# Mutating a minibinder against a Pediococcus NUDIX protein

The target is a NUDIX domain-containing protein from Pediococcus, and the sequence may cover just one domain.

Target sequence: MFKNEGLPGKILDSKQIYKGPIFTLSQQKIKTPDGLTIDRDVILHGSTVTILAFTPNQHVLLNTEYRVGVNAESLSLPAGLINEGETPLQAAKRELIEKTGYQTTKTEIMTTSTVSAGFSTEKVTLILAQIEPQKTESQHFDSDEFVNSQLIRYSHLKQLIAQGRIRSSQAIAAVGYYEMFCKNK

Starting binder: SNFAAANALMTPEEKQILITVLQAFIAVLQNQLRQLGDTEENRAERERLKQMIAATKENIKELQ

This is the structural model for those sequences.
């Protein structure tokens, strides 16, 4: 029994401080379900997918991509924003085709989680995907984006996580969740 | 359990890699739990995270 599970606060006031291409920073006054009035800085951010994508022969897609938050080229799973009007499954299919050129044969949601709920509205949906092992010939990248994608053995992906060479919490969560709750269903 | 049986054929090296991955998974879940704060609005998600952490710890124990 979980008292007050899921009860929302009431936003009494919201002031936009900064609106950029990636997020909006707002200051909100909130009445909590417990009756407290609080002030919080909130990053309004679109929700995303992160995709653990398998070939029939137990290879997975791994991306190398510059990440401004760590100022480095980083190893990660394919990921992207969920566009307005898309389901997470549609977003995963679109992101895989557009960014990597791999066509999906099956997708399913593993779980949805928060990212940094103390200040950000972003939620990530972890997607398990099956892909064809051959790329399509044509790919389209956004003009401000460069992504190297490669197939590696799934066992190698786990080694990279264990070695600390993949530090993305979404990648660790996708692999951990898959191993715990999906692999042996 | 089904988890231990499904992984029974792993080499010692493969088991250690999986244990380390699952420990990293726990660390991710623990960080998410810390960031949610202990409020009524977060109680359900906090409990879900606690349950996943506990299950993961039990599975690590089964691999050891």
């Amino acid at each position: 029994m979980f008292k007050n599970e899921g009860l929302p606060g009431k936003i009494l006031d919201s002031k936009q401080i900064y609106k950029g291409p990636i997020f909006t920073l707002s200051q909100q006054k909130i009445k909590t379900p417990d009756g407290l009035t609080i002030d919080r800085d909130v990053i309004l951010h679109g929700s995303t997918v992160t995709i653990l994508a398998f070939t029939p022969n137990q290879h997975v897609l791994l991306n190398t991509e510059y990440r401004v938050g760590v100022n480095a080229e980083s190893l990660s799973l394919p990921a992207g924003l969920i566009n307005e009007g898309e389901t997470p499954l549609q977003a995963a299919k679109r992101e895989l085709i557009e960014k990597t050129g791999y066509q999906t044969t099956k997708t399913e949601i593993m779980t949805t989680s928060t990212v940094s709920a103390g200040f950000s509205t972003e939620k990530v949906t972890l997607i398990l995907a099956q892909i064809e092992p051959q790329k399509t010939e044509s790919q389209h990248f956004d003009s401000d984006e460069f992504v190297n994608s490669q197939l590696i053995r799934y066992s190698h992906l786990k080694q990279l996580i264990a070695q600390g060479r993949i530090r993305s919490s979404q990648a660790i969560a996708a692999v951990g969740y898959y191993e715990m709750f999906c692999k042996n269903k | 359990s089904n988890f231990a049986a499904a992984n029974a054929l792993m080499t010692p090296e493969e088991k250690q890699i999986l244990i380390t991955v699952l420990q990293a998974f726990i660390a991710v879940l623990q960080n998410q739990l810390r960031q949610l704060g202990d409020t009524e609005e977060n109680r359900a998600e906090r409990e879900r995270l606690k349950q996943m952490i506990a299950a993961t710890k039990e599975n690590i124990k089964e691999l050891q």

Every structure and outcome here is a computational prediction, and none comes from an assay.

## Step 1: A24K

Bearing the A24K substitution, the binder is predicted to bind the target more strongly. Ala24, in the binder's second helix, rests against target Ile172, whereas Lys24 lies against target Ile161 and Ala162. Lysine has a long hydrocarbon stem, and the gain may come from laying it across these nonpolar residues while the charged tip stays in water. The mutation is carried forward.

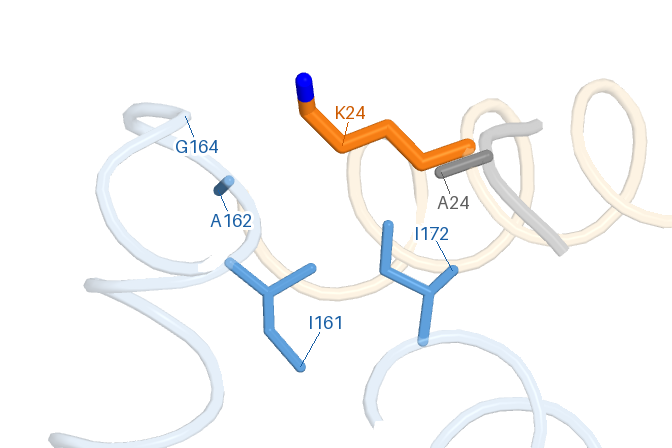
A24K beside target Ile161, Ala162, Gly164 and Ile172, with the old side chain in gray, the new one in orange and target residues in blue. The close-ups each come from a single predicted structure, whose polar contacts are dashed; the text counts only contacts that most of the models share.

## Step 2: F25M

In the F25M variant, the binder's predicted hold on the target is far weaker. Binder Phe25, also in the second helix, sits against Ala173, Gly176, Tyr177 and Met180 of a target helix. With methionine, the complex has no reliable pose. Small residues such as alanine and glycine leave room on a helix face for a broad ring, and a thin, flexible chain probably fills that space poorly. Phe25 stays.

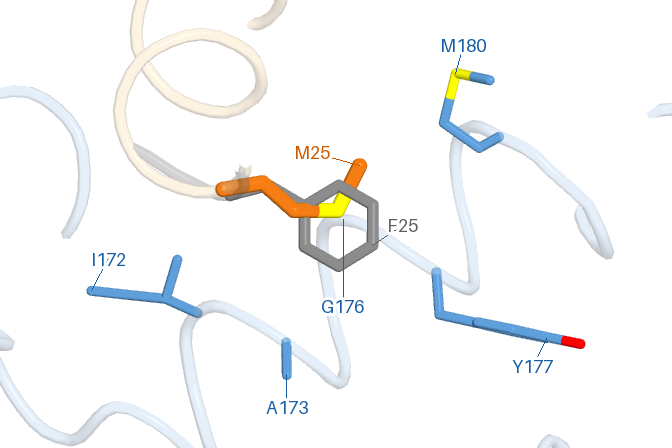
F25M laid onto the earlier design's pose, with target Ile172, Ala173, Gly176, Tyr177 and Met180.

## Step 3: I17A

Predicted affinity for the target after I17A is sharply reduced. Ile17, toward the start of the binder's second helix, packs against target Lys158 and Gln159, while the alanine variant cannot be placed with confidence. Both target residues have polar ends but offer carbon stems to pack on. The contact may depend on isoleucine's particular shape, which a lone methyl group cannot reproduce. The mutation is dropped.

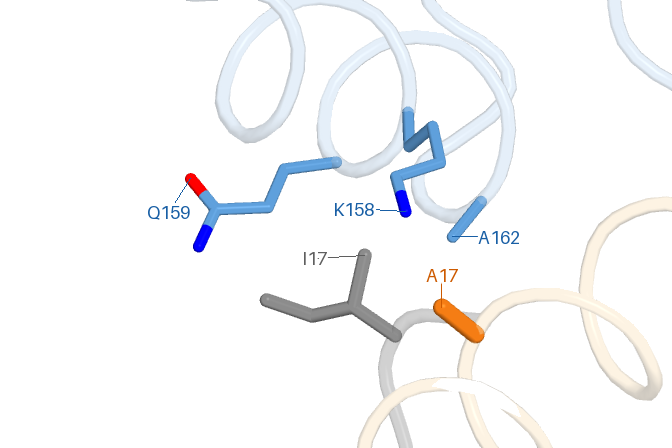
I17A with target Lys158, Gln159 and Ala162.

## Step 4: I17E

The predicted affinity of the I17E variant, set against the best design so far, comes out far behind. Glutamate could in principle pair with target Lys158, but no dependable binding mode emerges to replace the packing of binder Ile17 on Lys158 and Gln159. A possible charge pair seems a poor substitute for a fitted nonpolar side chain here. Ile17 is kept.

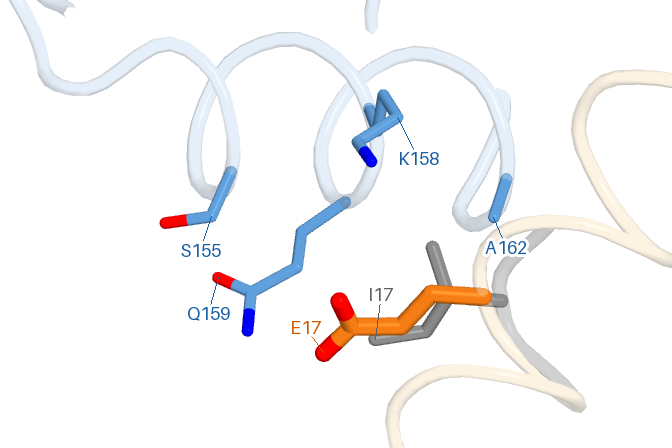
I17E overlaid on the earlier design's pose, with target Ser155, Lys158, Gln159 and Ala162.

## Step 5: E40G

The modelled interface with the target after E40G is plausibly more stable. Glu40, near the start of the binder's third helix, only grazes target Lys3. Gly40 grazes both Lys3 and Asp34. Removing a negative charge near Asp34 could help, as could extra backbone freedom, but such faint contacts do not explain the gain. E40G joins A24K in the best design so far.

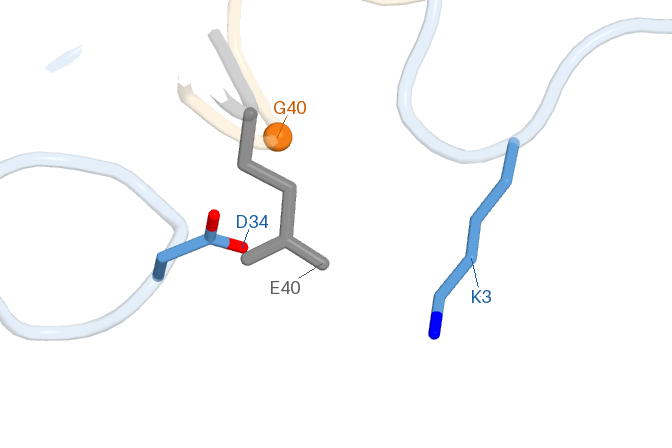
E40G with target Lys3 and Asp34.

## Step 6: I17L

With the I17L substitution, the binder is expected to bind the target much less strongly. Leu17 packs on the same target residues as Ile17, Lys158 and Gln159, so the contacts alone do not account for the loss. The two side chains are isomers, with isoleucine branching one carbon closer to the backbone. Taken with the alanine and glutamate variants, this suggests that the position needs a specific shape, and that being hydrophobic is not enough. The mutation is set aside.

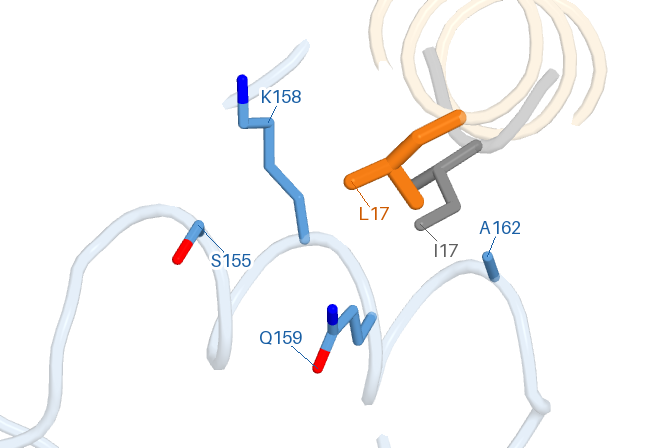
I17L with target Ser155, Lys158, Gln159 and Ala162.

## Step 7: L18N

In the L18N variant, the computed hold on the target is weaker. Leu18, in the binder's second helix, lies against target Glu179. The variant docks in a different pose, where Asn18 meets target Gln150 and Leu151 and forms a hydrogen bond to the Leu151 backbone. That bond belongs to another arrangement of the complex, so it is no addition to the existing interface. Leucine's nonpolar bulk probably helps to hold the original pose, and Leu18 stays.

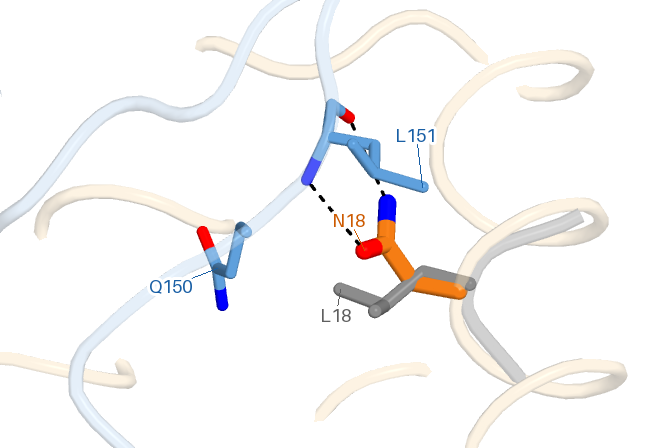
L18N with target Gln150 and Leu151, the old binder laid onto the new pose.

## Step 8: T56Y

Affinity for the target after T56Y is predicted to fall steeply. Thr56, in the binder's third helix, touches target Met180, and the tyrosine variant yields no trustworthy pose. Met180 is already flanked by binder Leu22, Phe25 and Asn59, so a large ring may have no room where the compact threonine fits. The mutation is not kept.

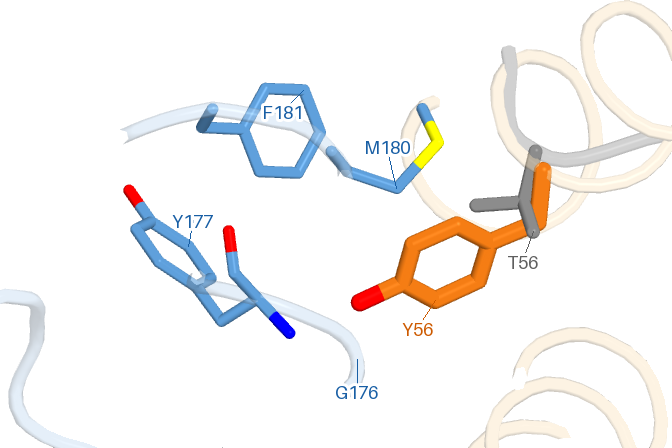
T56Y laid onto the earlier design's pose, with target Gly176, Tyr177, Met180 and Phe181.

## Step 9: R48L

Set against the best design so far, the R48L variant comes out far behind in predicted affinity. Arg48 reaches from the binder's third helix to form a hydrogen bond with Thr111 on a target strand. With leucine, the binder's placement is uncertain. Leucine is shorter and its side chain cannot donate a hydrogen bond, so the loss plausibly reflects a missing polar anchor. Arg48 is retained.

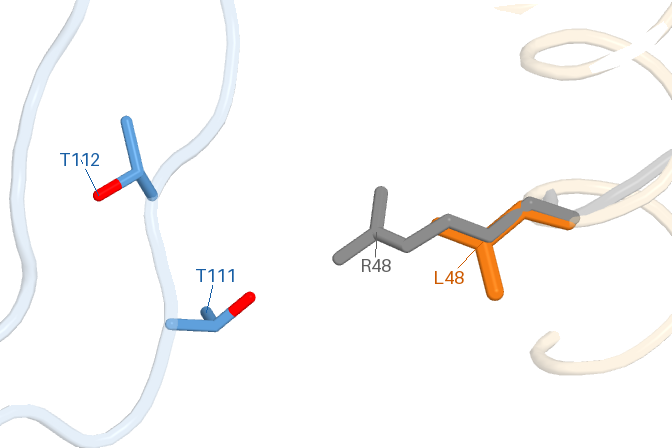
R48L overlaid on the earlier design's pose, with target Thr111 and Thr112.

## Step 10: F25V

After F25V, the modelled interface is plausibly much less stable. The packing of binder Phe25 on target Ala173, Gly176, Tyr177 and Met180 gives way to a complex with no well-defined pose. Valine is hydrophobic, but it is probably too short to span this patch, and it is also less suited to a helix. The mutation is dropped.

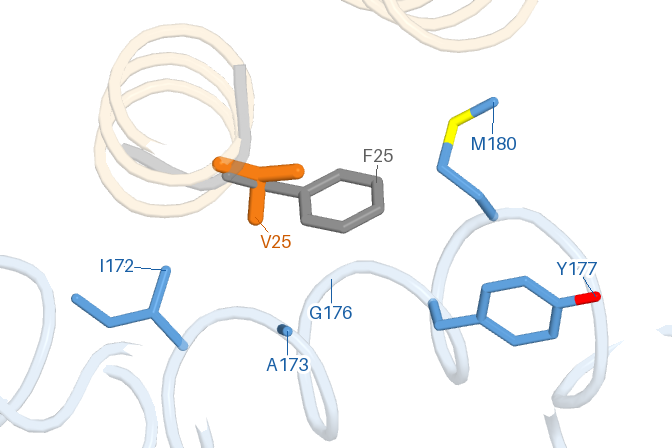
F25V laid onto the earlier design's pose, with target Ile172, Ala173, Gly176, Tyr177 and Met180.

## Step 11: N59R

Bearing the N59R substitution, the binder is predicted to bind the target more tightly. Asn59, late in the binder's third helix, packs on target Met180, and so does Arg59. Elsewhere, binder Ala6 loses its contact with target Asn184. Arginine may cover the methionine better with its longer chain, and it generally favors a helix more than asparagine does, though the unchanged partner leaves the cause open. N59R is carried forward with A24K and E40G.

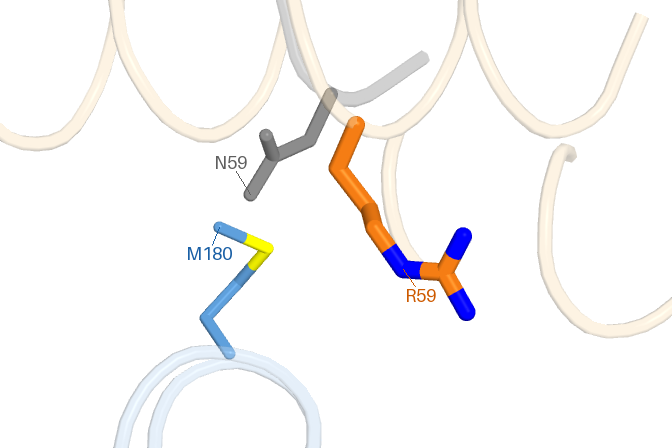
N59R with target Met180.

## Step 12: F25M

In the F25M variant, now built on the design carrying Gly40 and Arg59, the predicted hold on the target is far weaker. This time there is a pose to inspect, and it has shifted. Of the four target residues that binder Phe25 covers, Met25 keeps only Gly176, losing Ala173, Tyr177 and Met180. Binder Arg43 also comes away from target Phe2. The ring therefore seems to help seat the whole binder, and the gains at other positions do not make it dispensable. Phe25 stays.

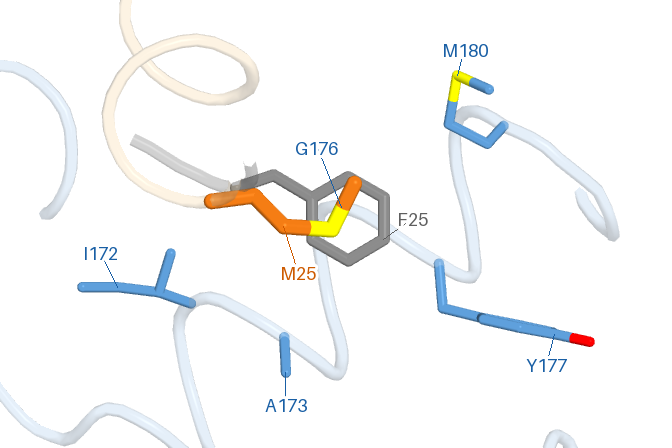
F25M with target Ile172, Ala173, Gly176, Tyr177 and Met180.

## Step 13: F25N

Computed affinity for the target after F25N is greatly reduced. The variant has no credible pose, so nothing can be seen to replace the contacts of binder Phe25 with target Ala173, Gly176, Tyr177 and Met180. Asparagine lacks the ring's area and would bring a polar amide to a largely nonpolar patch, and both probably count against it. The mutation is set aside.

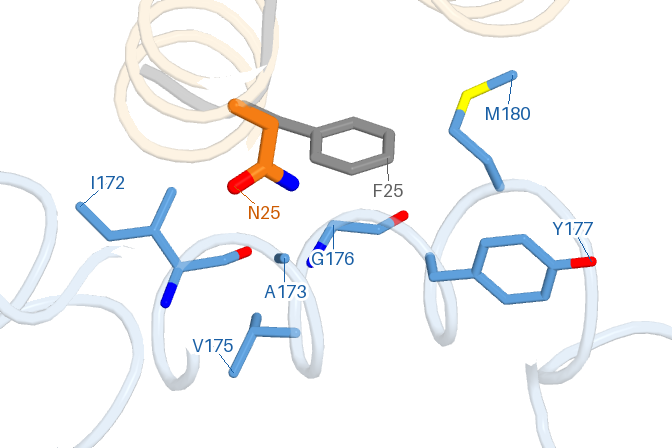
F25N overlaid on the earlier design's pose, with target Ile172, Ala173, Val175, Gly176, Tyr177 and Met180.

## Step 14: F25Y

The predicted affinity of the F25Y variant comes out behind that of the best design so far. Binder Tyr25 keeps all the partners of Phe25: target Ala173, Gly176, Tyr177 and Met180. The loss is smaller than with methionine, valine or asparagine, which supports the idea that this patch needs an aromatic ring. The added hydroxyl may crowd the site or be costly to bury, although the contacts do not show which. Phenylalanine is retained.

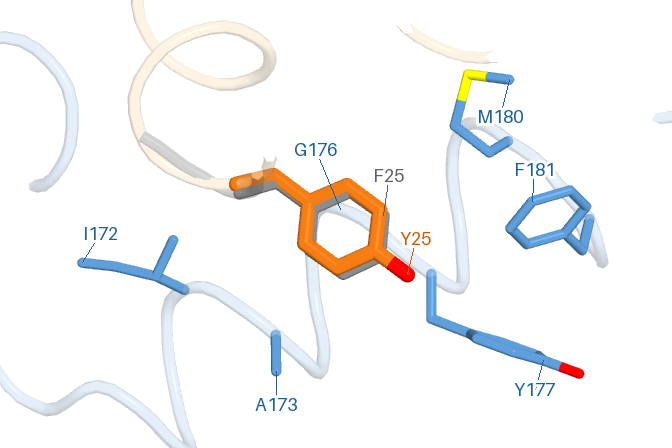
F25Y with target Ile172, Ala173, Gly176, Tyr177, Met180 and Phe181.

## Step 15: L36F

The modelled interface after L36F is plausibly about as stable as before. In the best design so far, Leu36, at the end of the binder's second helix, only brushes target Thr114 and Ala117. Phe36 packs properly against Thr114 but no longer touches Ala117. There appears to be room for a ring here, yet the closer contact brings no clear benefit. Leu36 stays.

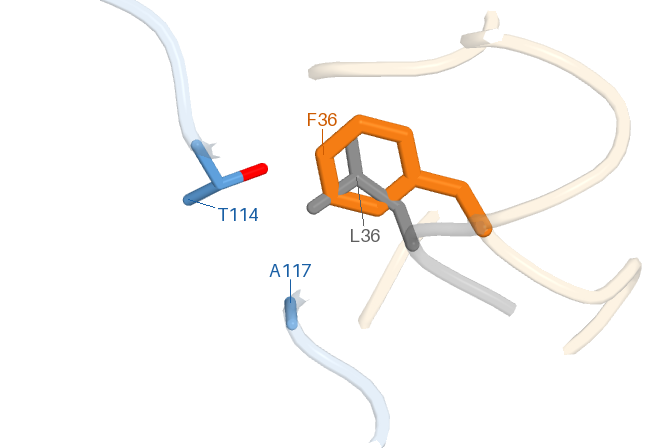
L36F with target Thr114 and Ala117.

## Step 16: E41A

Bearing the E41A substitution, the binder is expected to bind the target with roughly unchanged strength. Glu41, early in the binder's third helix, skims Glu5, Gly6 and Leu7 in the target's N-terminal loop. Ala41 makes similarly light contact with Asn4, Gly6 and Leu7, and binder Arg43 loses its packing on target Phe2. Neither the glutamate nor that Arg43 contact appears to contribute much. The mutation is not carried forward.

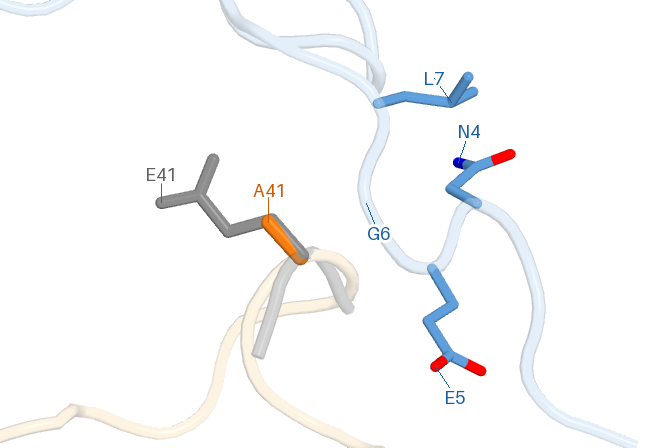
E41A with target Asn4, Glu5, Gly6 and Leu7.

## Step 17: E41Q

In the E41Q variant, the predicted hold on the target is essentially unchanged. Binder Gln41 lightly touches target Glu5, Gly6 and Leu7, as Glu41 does, and also reaches Asn4 and Pro33. Glutamine keeps glutamate's size and removes its charge, so together with the alanine variant it suggests that neither property matters much at this edge. Glu41 is kept.

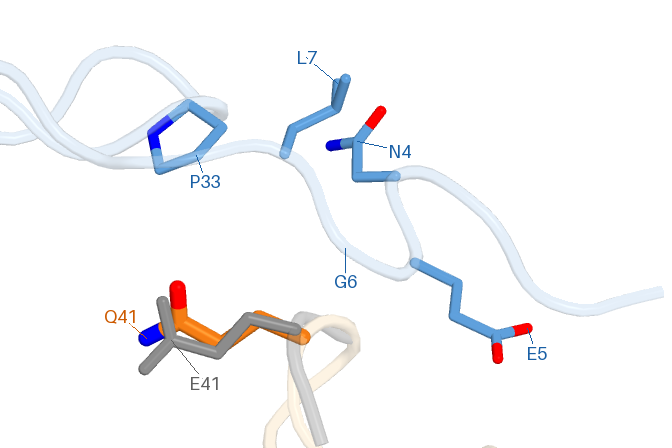
E41Q with target Asn4, Glu5, Gly6, Leu7 and Pro33.

## The resulting design

The best design overall carries A24K, E40G and N59R. It is predicted to bind far better than the starting binder, and its interface is modelled with confidence.

Final binder: SNFAAANALMTPEEKQILITVLQKFIAVLQNQLRQLGDTGENRAERERLKQMIAATKERIKELQ

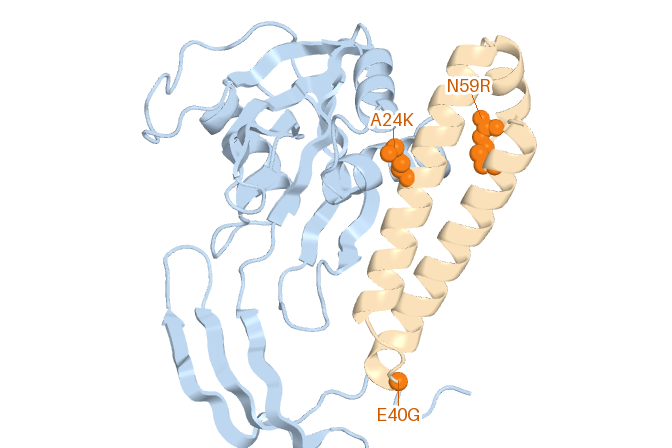
The whole final complex, with the target in pale blue, the binder in pale orange and the side chains that differ from the start as orange spheres.

## What this target wants from a binder

The predictions favor a binder that lays two helices against the target's helical surface from Lys158 to Phe181. At binder position 25 they favor phenylalanine, covering target Ala173, Gly176, Tyr177 and Met180. Binder position 17 needs isoleucine against target Lys158 and Gln159, and position 48 favors arginine, with its hydrogen bond to target Thr111. Binder Leu18 beside target Glu179 and the compact Thr56 on target Met180 are also worth preserving.

Long side chains with charged tips are favored at binder position 24, where lysine lies over target Ile161 and Ala162, and at position 59, where arginine meets target Met180. Glycine is preferred to glutamate at binder position 40, for reasons that remain unclear. Binder positions 36 and 41 tolerate the changes tried without gaining from them. Binder Thr20, Val21, Leu22, Val28, Arg43, Met52 and Ala55 supply further packing, and Gln35 forms a hydrogen bond to target Ser116, but their preferences are untested.

The predictions argue against removing the ring at binder position 25 or adding a hydroxyl to it, and against replacing Ile17, even with leucine. They also disfavor a small polar residue at 18, a bulky ring at 56 and a nonpolar replacement for Arg48.